The target is a DUF2218 domain-containing protein from Caulobacterales, possibly a single domain of it. The site lies mainly on its β-strands and extends into neighbouring loops.

Target sequence: MQSHAHLNTDKAARYMTQLAKHWSHKFEVTFDDVSTLIPLPLGTCSMMAEPDGLDVTIEAVDLEGLARLEDVVAEHLLRFAFREPVKRLAWTRAWEAGRIDPPALRINGAAASAR

Starting nanobody (VHH) sequence: EVQLVESGGGLVQPGGSLTLSCAASGFIFGAFTMAWYRQAPGKKRELVAYITIIGGTYYMDSVKGRFTISRDNAKNSVYLQMNSLRAEDTAVYYCAKLRFSGRLTDPSDYDYWGQGTLVTVSS

Modelled complex:
Amino acid sequence: MQSHAHLNTDKAARYMTQLAKHWSHKFEVTFDDVSTLIPLPLGTCSMMAEPDGLDVTIEAVDLEGLARLEDVVAEHLLRFAFREPVKRLAWTRAWEAGRIDPPALRINGAAASAR
Amino acid sequence: EVQLVESGGGLVQPGGSLTLSCAASGFIFGAFTMAWYRQAPGKKRELVAYITIIGGTYYMDSVKGRFTISRDNAKNSVYLQMNSLRAEDTAVYYCAKLRFSGRLTDPSDYDYWGQGTLVTVSS
């Protein structure tokens, strides 16, 4: 299950690198000048720095984890981006944007982990 | 410089097996969905399978239960294990990298492609 957000800024690489370094103390973060991969307990956060902003993608195994990661990533990212006028990230879940198929609920008796 | 290099294609009899490999370089491999596409002569390129950042998988209906996509992020590699091969599986198989936040089933959102490896299933 994936969700996407975009932070409009001309300082995308700066904020991305700050967050990557901050979480490198706890997690096995990989990053270069333009992208990062942050494995987290509830899933994965990846980022891509573009000239017009920072693209953020999170992926989780269920909707509860996805919602929690949306909040956690936004909170930490916006702390570094405190000078930007944006105070919230607008998350678009990938099935709502037609980026991927809707998440399949388990049919054969395993409880759906979605919220 | 992004590079994707496929290997493991060849000639195999119906019912046989092959393992395709794709070695990736020039990007943070673990941050991207990877896919296998195939193209038979005179046909459009079609999505065979993809594997997401956290290992979620998709298979086209005709290969479900016969093919398995996997990835090894430590080796920057993606694999396609092909079992119970049929004549209709004959194609050039391409490894492809999805662009950041691309549509998983849209080939126009895959920004880098390998050269392809030929799989021929014949008696």

All structures, and all effects of mutations on binding, are computed rather than measured. Numbering is sequential along each chain and follows no antibody scheme. Each step mutates the template, the best design so far, and is ranked against it.

## Step 1: position 54

Mutating I to L at position 54, in CDR2, leaves the ranking about level, and the template is unchanged. Both residues form a backbone hydrogen bond to target E59 and rest against target E59 and A60. Leucine trades target V61 for G43 and T44, apparently an even exchange.

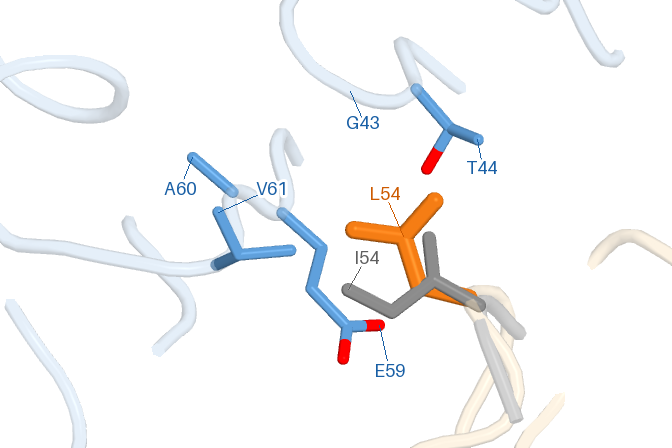
I to L at position 54, with the old side chain gray, the new one orange, and target G43, T44 and E59 to V61 blue. In every panel, a dashed line is a polar contact in that particular model; the description keeps to bonds found in a majority of the models.

## Step 2: position 52

T to V at position 52, in CDR2, ranks lower. Threonine touches and hydrogen-bonds to target E59, whereas the mutant cannot be placed reliably. Valine is similar in shape but lacks the hydroxyl, suggesting that the hydrogen bond matters.

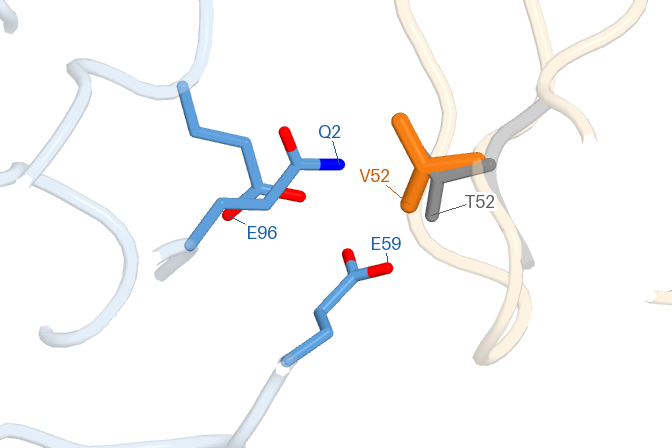
T to V at position 52, with target Q2, E59 and E96.

## Step 3: position 28

With I to A at position 28, in CDR1, the design ranks worse. Isoleucine lies against target T30, F31 and S35. Alanine is probably too short to cover this patch, although the mutant's placement is uncertain.

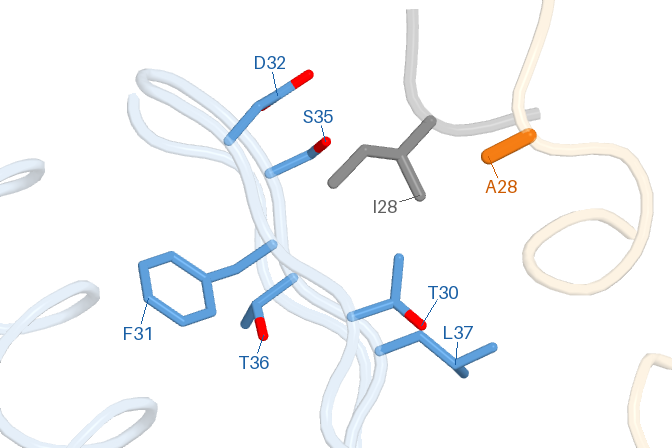
I to A at position 28, with target T30, F31 and S35.

## Step 4: position 32

F to V at position 32, in CDR1, ranks lower. The phenylalanine ring meets target M48, a typically favorable pairing of aromatic and sulfur-containing groups. The mutant gives no dependable complex, perhaps because valine cannot reach the methionine.

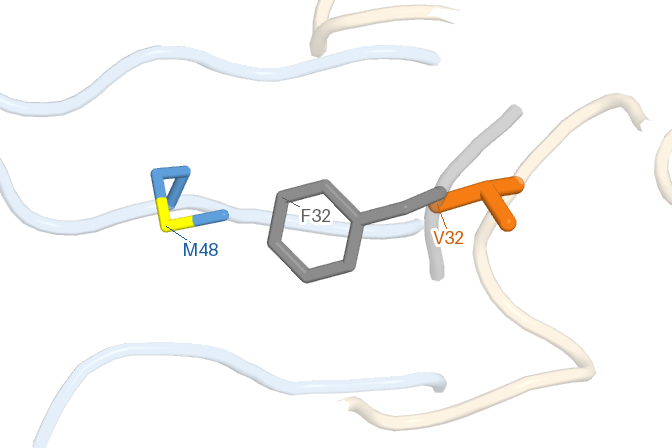
F to V at position 32, with target M48.

## Step 5: position 28

I to L at position 28 ranks higher and is carried forward. Leucine keeps the contacts with target T30 and S35 and exchanges target F31 for T36. As size and hydrophobicity hardly change, branching farther from the backbone may fit this surface better.

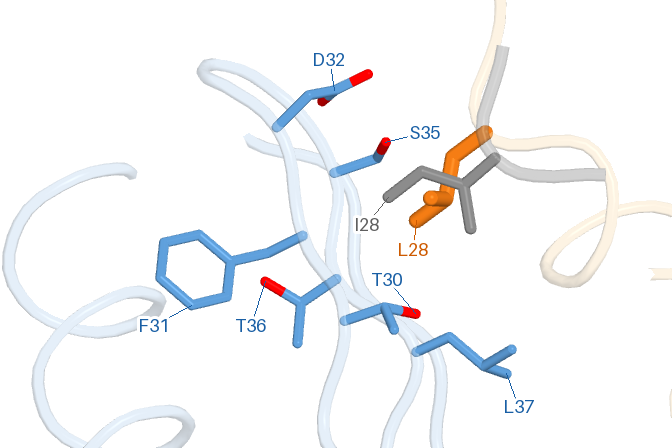
I to L at position 28, with target T30, F31, S35 and T36.

## Step 6: positions 30 and 54

Together, G to S at position 30 and I to G at position 54 rank far higher, and both enter the template. Binder G30 only grazes target L37, while serine sits against it and hydrogen-bonds to target T30. Binder G54 gives up packing with target E59, A60 and V61 but retains the backbone hydrogen bond to E59.

Elsewhere, binder L28 gains target F31, while binder T52 loses its packing, and I53 its backbone hydrogen bond, with target E59. The new polar contact, a more flexible CDR2, or both may account for the gain.

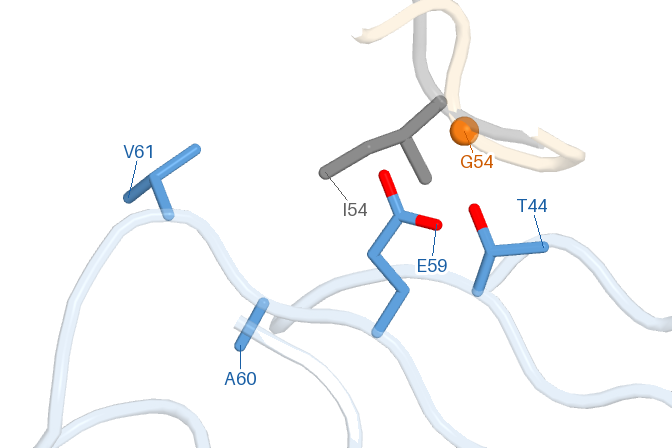
I to G at position 54, with target T44, E59, A60 and V61.

## Step 7: position 28

The design with L to T at position 28 ranks far lower. Leucine's packing against target T30, F31, S35 and T36 gives way to hydrogen bonds with target D32 and S35. The backbone of binder A31 gains a hydrogen bond to target S46, but binder S30 loses its bond to target T30. The added polar contacts seem a poor substitute for leucine's fit.

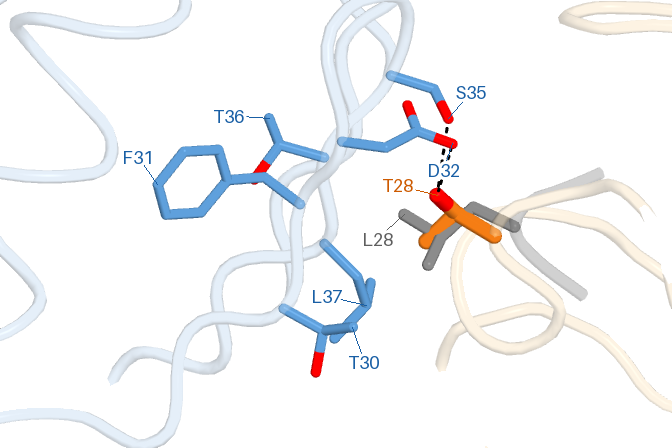
L to T at position 28, with target T30, F31, D32, S35 and T36.

## Step 8: positions 28 and 54

L to S at position 28, combined with G to L at position 54, ranks much worse. No credible placement emerges. Serine probably forfeits the packing around target F31, and leucine may disturb the backbone bond to target E59, but their effects cannot be separated.

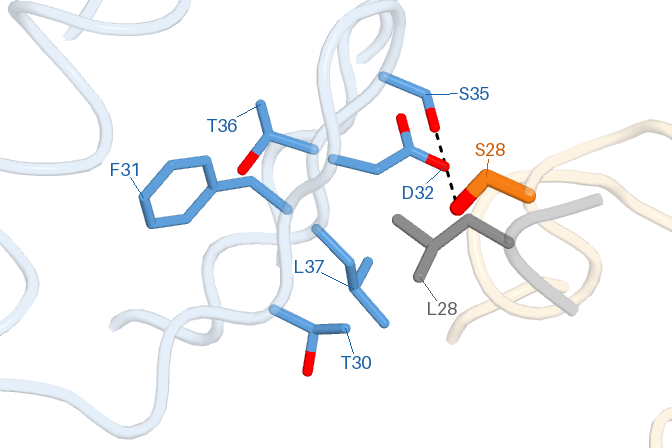
L to S at position 28, with target T30, F31, S35 and T36.

## Step 9: positions 31 and 53

Pairing A to N at position 31 with I to H at position 53 gives a design that ranks far lower. Binder A31 skims target T36, L37 and S46, and binder I53 rests on target T44. More polar replacements may fit poorly here, but the complex is too uncertain to implicate either.

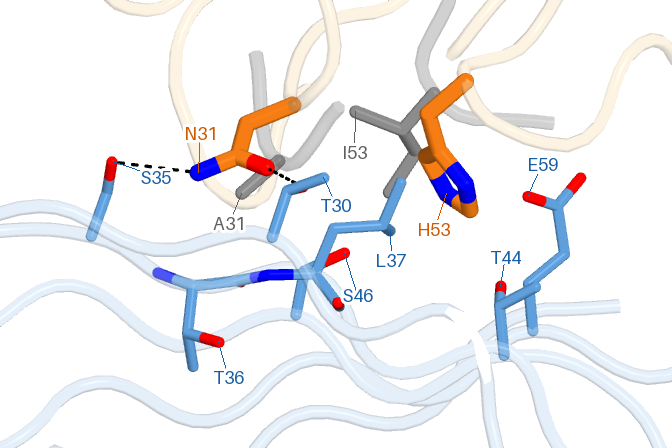
A to N at position 31 and I to H at position 53, with target T36, L37, T44 and S46.

## Step 10: position 52

T to Y at position 52 ranks far worse. The mutant has no reliable binding mode. Tyrosine retains a hydroxyl, but on a long, bulky side chain that probably cannot reproduce threonine's hydrogen bond to target E59.

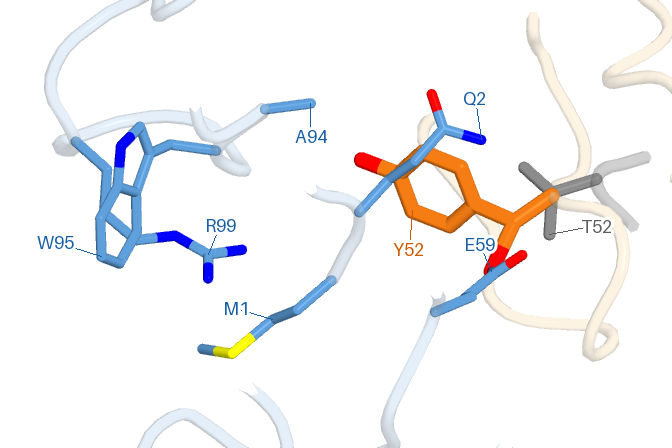
T to Y at position 52, with target Q2, E59, W95 and R99.

## Step 11: position 103

In CDR3, R to W at position 103 ranks much lower. Arginine has no persistent target contact in this template, whereas tryptophan lies against target R99 and I100. This added packing does not explain the drop.

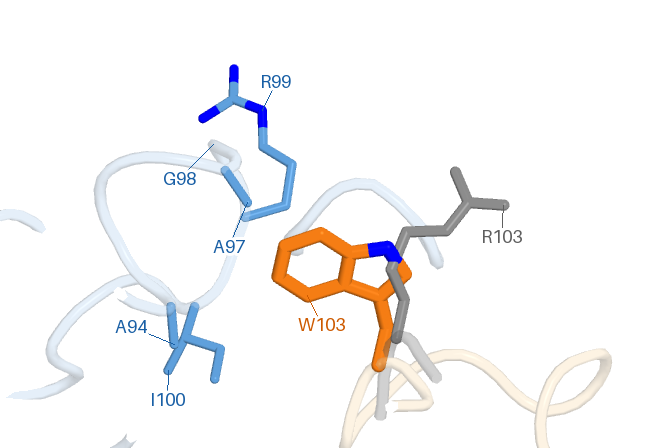
R to W at position 103, with target G98, R99 and I100.

## Step 12: position 28

The reversion L to I at position 28 ranks far worse. Leucine covers target T30, F31, S35 and T36, while the revertant cannot be positioned with confidence. As in step 5, shape appears to matter beyond hydrophobicity.

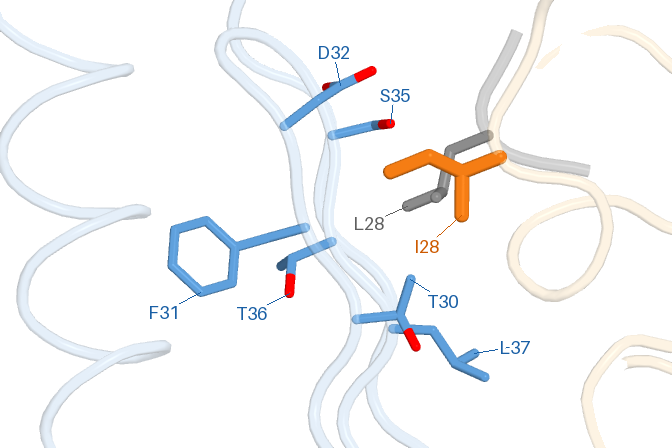
L to I at position 28, with target T30, F31, S35 and T36.

## Step 13: position 56

With G to K at position 56, in CDR2, the design ranks far lower. Glycine only brushes target E59. Lysine could in principle form a salt bridge there, but no trustworthy complex results. The loop may need glycine's small size or backbone freedom.

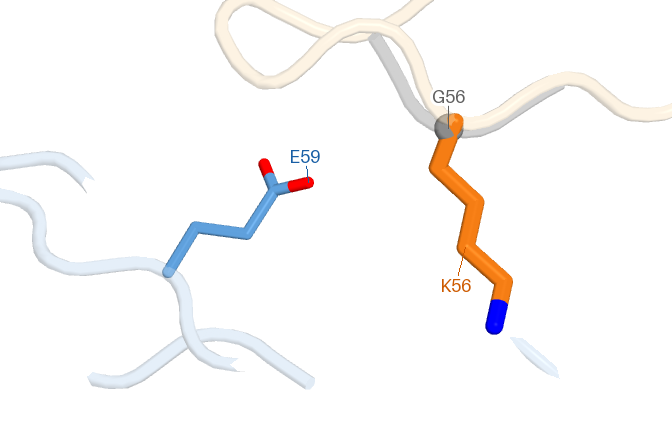
G to K at position 56, with the variant laid onto the template's pose and target E59 shown.

## Step 14: position 104

L to Y at position 104, in CDR3, ranks lower. Leucine makes marginal contact with target G98 and R99. Tyrosine hydrogen-bonds to target Q2 and lies against target Q2 and I100, so the contacts leave the decline unexplained.

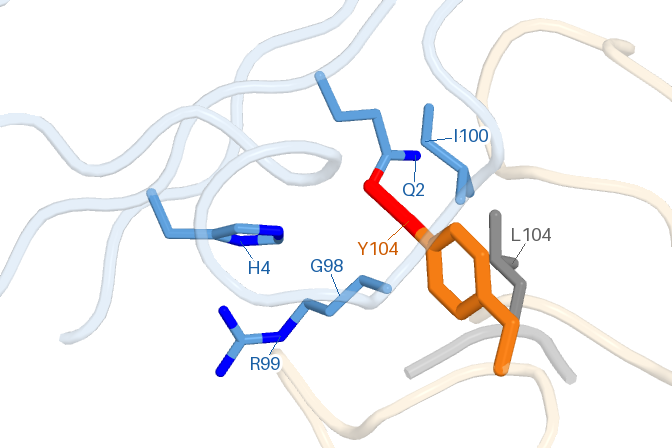
L to Y at position 104, with target Q2, G98, R99 and I100.

## Step 15: positions 32 and 103

F to L at position 32 with R to V at position 103 ranks much worse. Leucine loses the ring's contact with target M48, and neither residue at binder position 103 engages the target steadily. The nanobody shifts: its A31 backbone hydrogen-bonds to target S46, its L28 leaves target F31, and its S30 loses the bond to target T30. A cost from removing the ring would agree with step 4, though it is not isolated here.

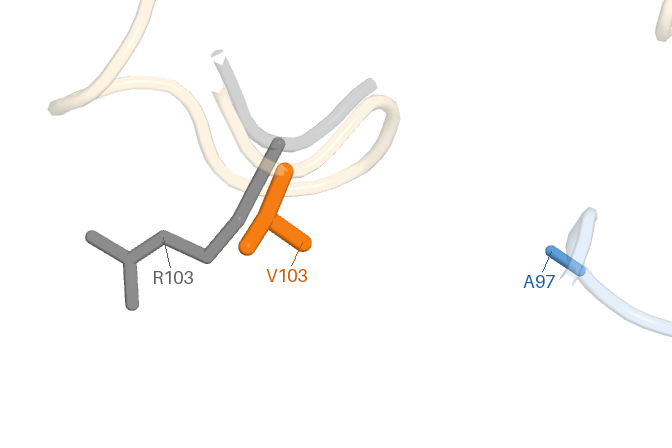
R to V at position 103, with target A97.

## Step 16: positions 30 and 101

Carrying S to W at position 30 and S to L at position 101, the design ranks far lower. Binder S30 hydrogen-bonds to target T30, and binder S101 to target H4 and T57. Both mutations replace a hydroxyl with bulk, so either could be responsible; the mutant's own contacts are unresolved.

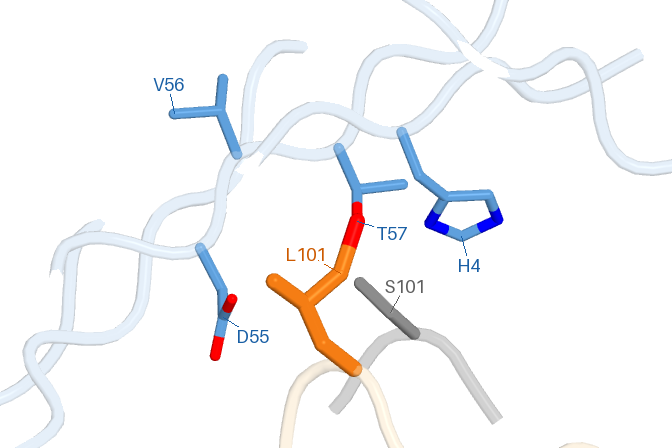
S to L at position 101, with target H4, D55, V56 and T57.

## Step 17: positions 102 and 104

G to P at position 102 plus L to P at position 104 ranks far worse. Binder position 102, previously without stable contact, now grazes target A94, while position 104 loses its light touch on target G98 and R99. The nanobody moves, separating its L28 from target F31 and breaking the hydrogen bonds from its S30 to target T30 and its S101 to target H4. The prolines may constrain CDR3 unfavorably.

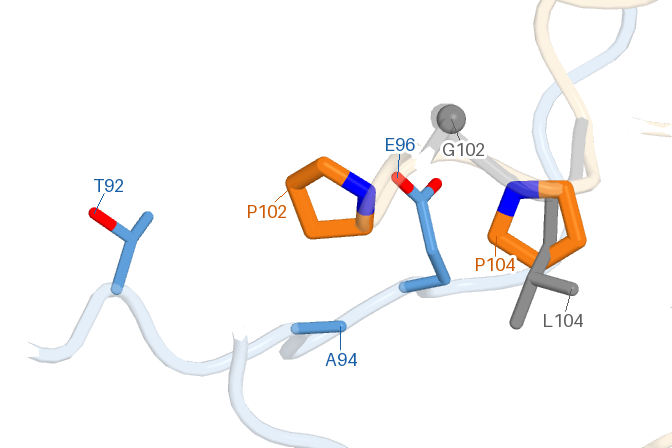
G to P at position 102 and L to P at position 104, with the old binder laid onto the new pose beside target T92, A94 and E96.

## Step 18: positions 28 and 30

A double reversion, L to I at position 28 and S to G at position 30, ranks lower. In a shifted complex, isoleucine keeps target T30 and F31 but exchanges S35 and T36 for D32. Glycine loses the hydrogen bond to target T30 and scarcely reaches target L37. The fall is milder than in step 12, so the value of binder S30 may depend on leucine at position 28.

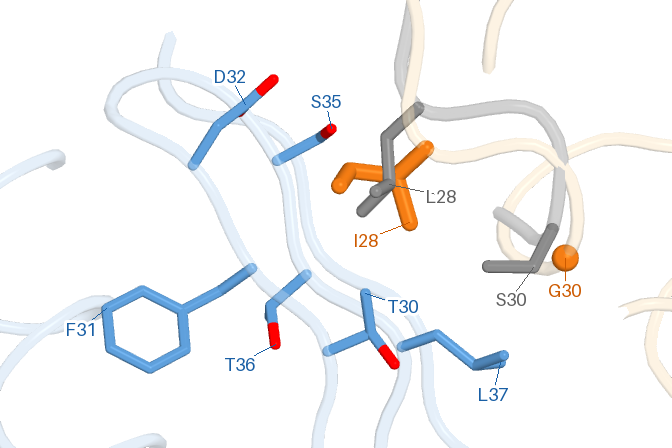
L to I at position 28 and S to G at position 30, with target T30 to D32 and S35 to L37.

## Final design and target preferences

The best design overall is the template from step 6: EVQLVESGGGLVQPGGSLTLSCAASGFLFSAFTMAWYRQAPGKKRELVAYITIGGGTYYMDSVKGRFTISRDNAKNSVYLQMNSLRAEDTAVYYCAKLRFSGRLTDPSDYDYWGQGTLVTVSS

It carries I to L at position 28, G to S at position 30 and I to G at position 54. It ranks far higher than the starting nanobody, and its interface is predicted with confidence.

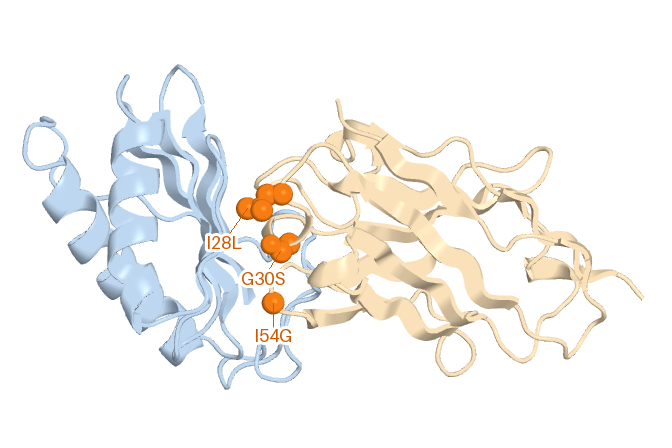
The final complex, with the target pale blue, the binder pale orange, and side chains that differ from the start as orange spheres.

In CDR1, the predictions favor leucine at position 28 against target T30, F31, S35 and T36, accompanied by serine at 30 bonding to target T30, and an aromatic ring at 32 on target M48. In CDR2, they favor a compact hydroxyl side chain at 52 for target E59, with isoleucine at 53 on target T44 and glycine at 54 and 56, although the preferences at 53 and 54 rest on paired mutations.

In the modelled CDR3, binder F100 spans target S46 to M48 and D55 to T57, binder S101 hydrogen-bonds to target H4 and T57, and binder T105 to the backbone of target G98. This suggests an aromatic anchor supported by small polar residues, though none is tested alone.

The predictions disfavor small, polar or β-branched residues at binder position 28, a smaller side chain at 32, valine or tyrosine at 52, lysine at 56, and paired prolines in CDR3. Tryptophan at 103 and tyrosine at 104 also rank lower despite adding contacts, so touching more of this target does not by itself improve predicted binding.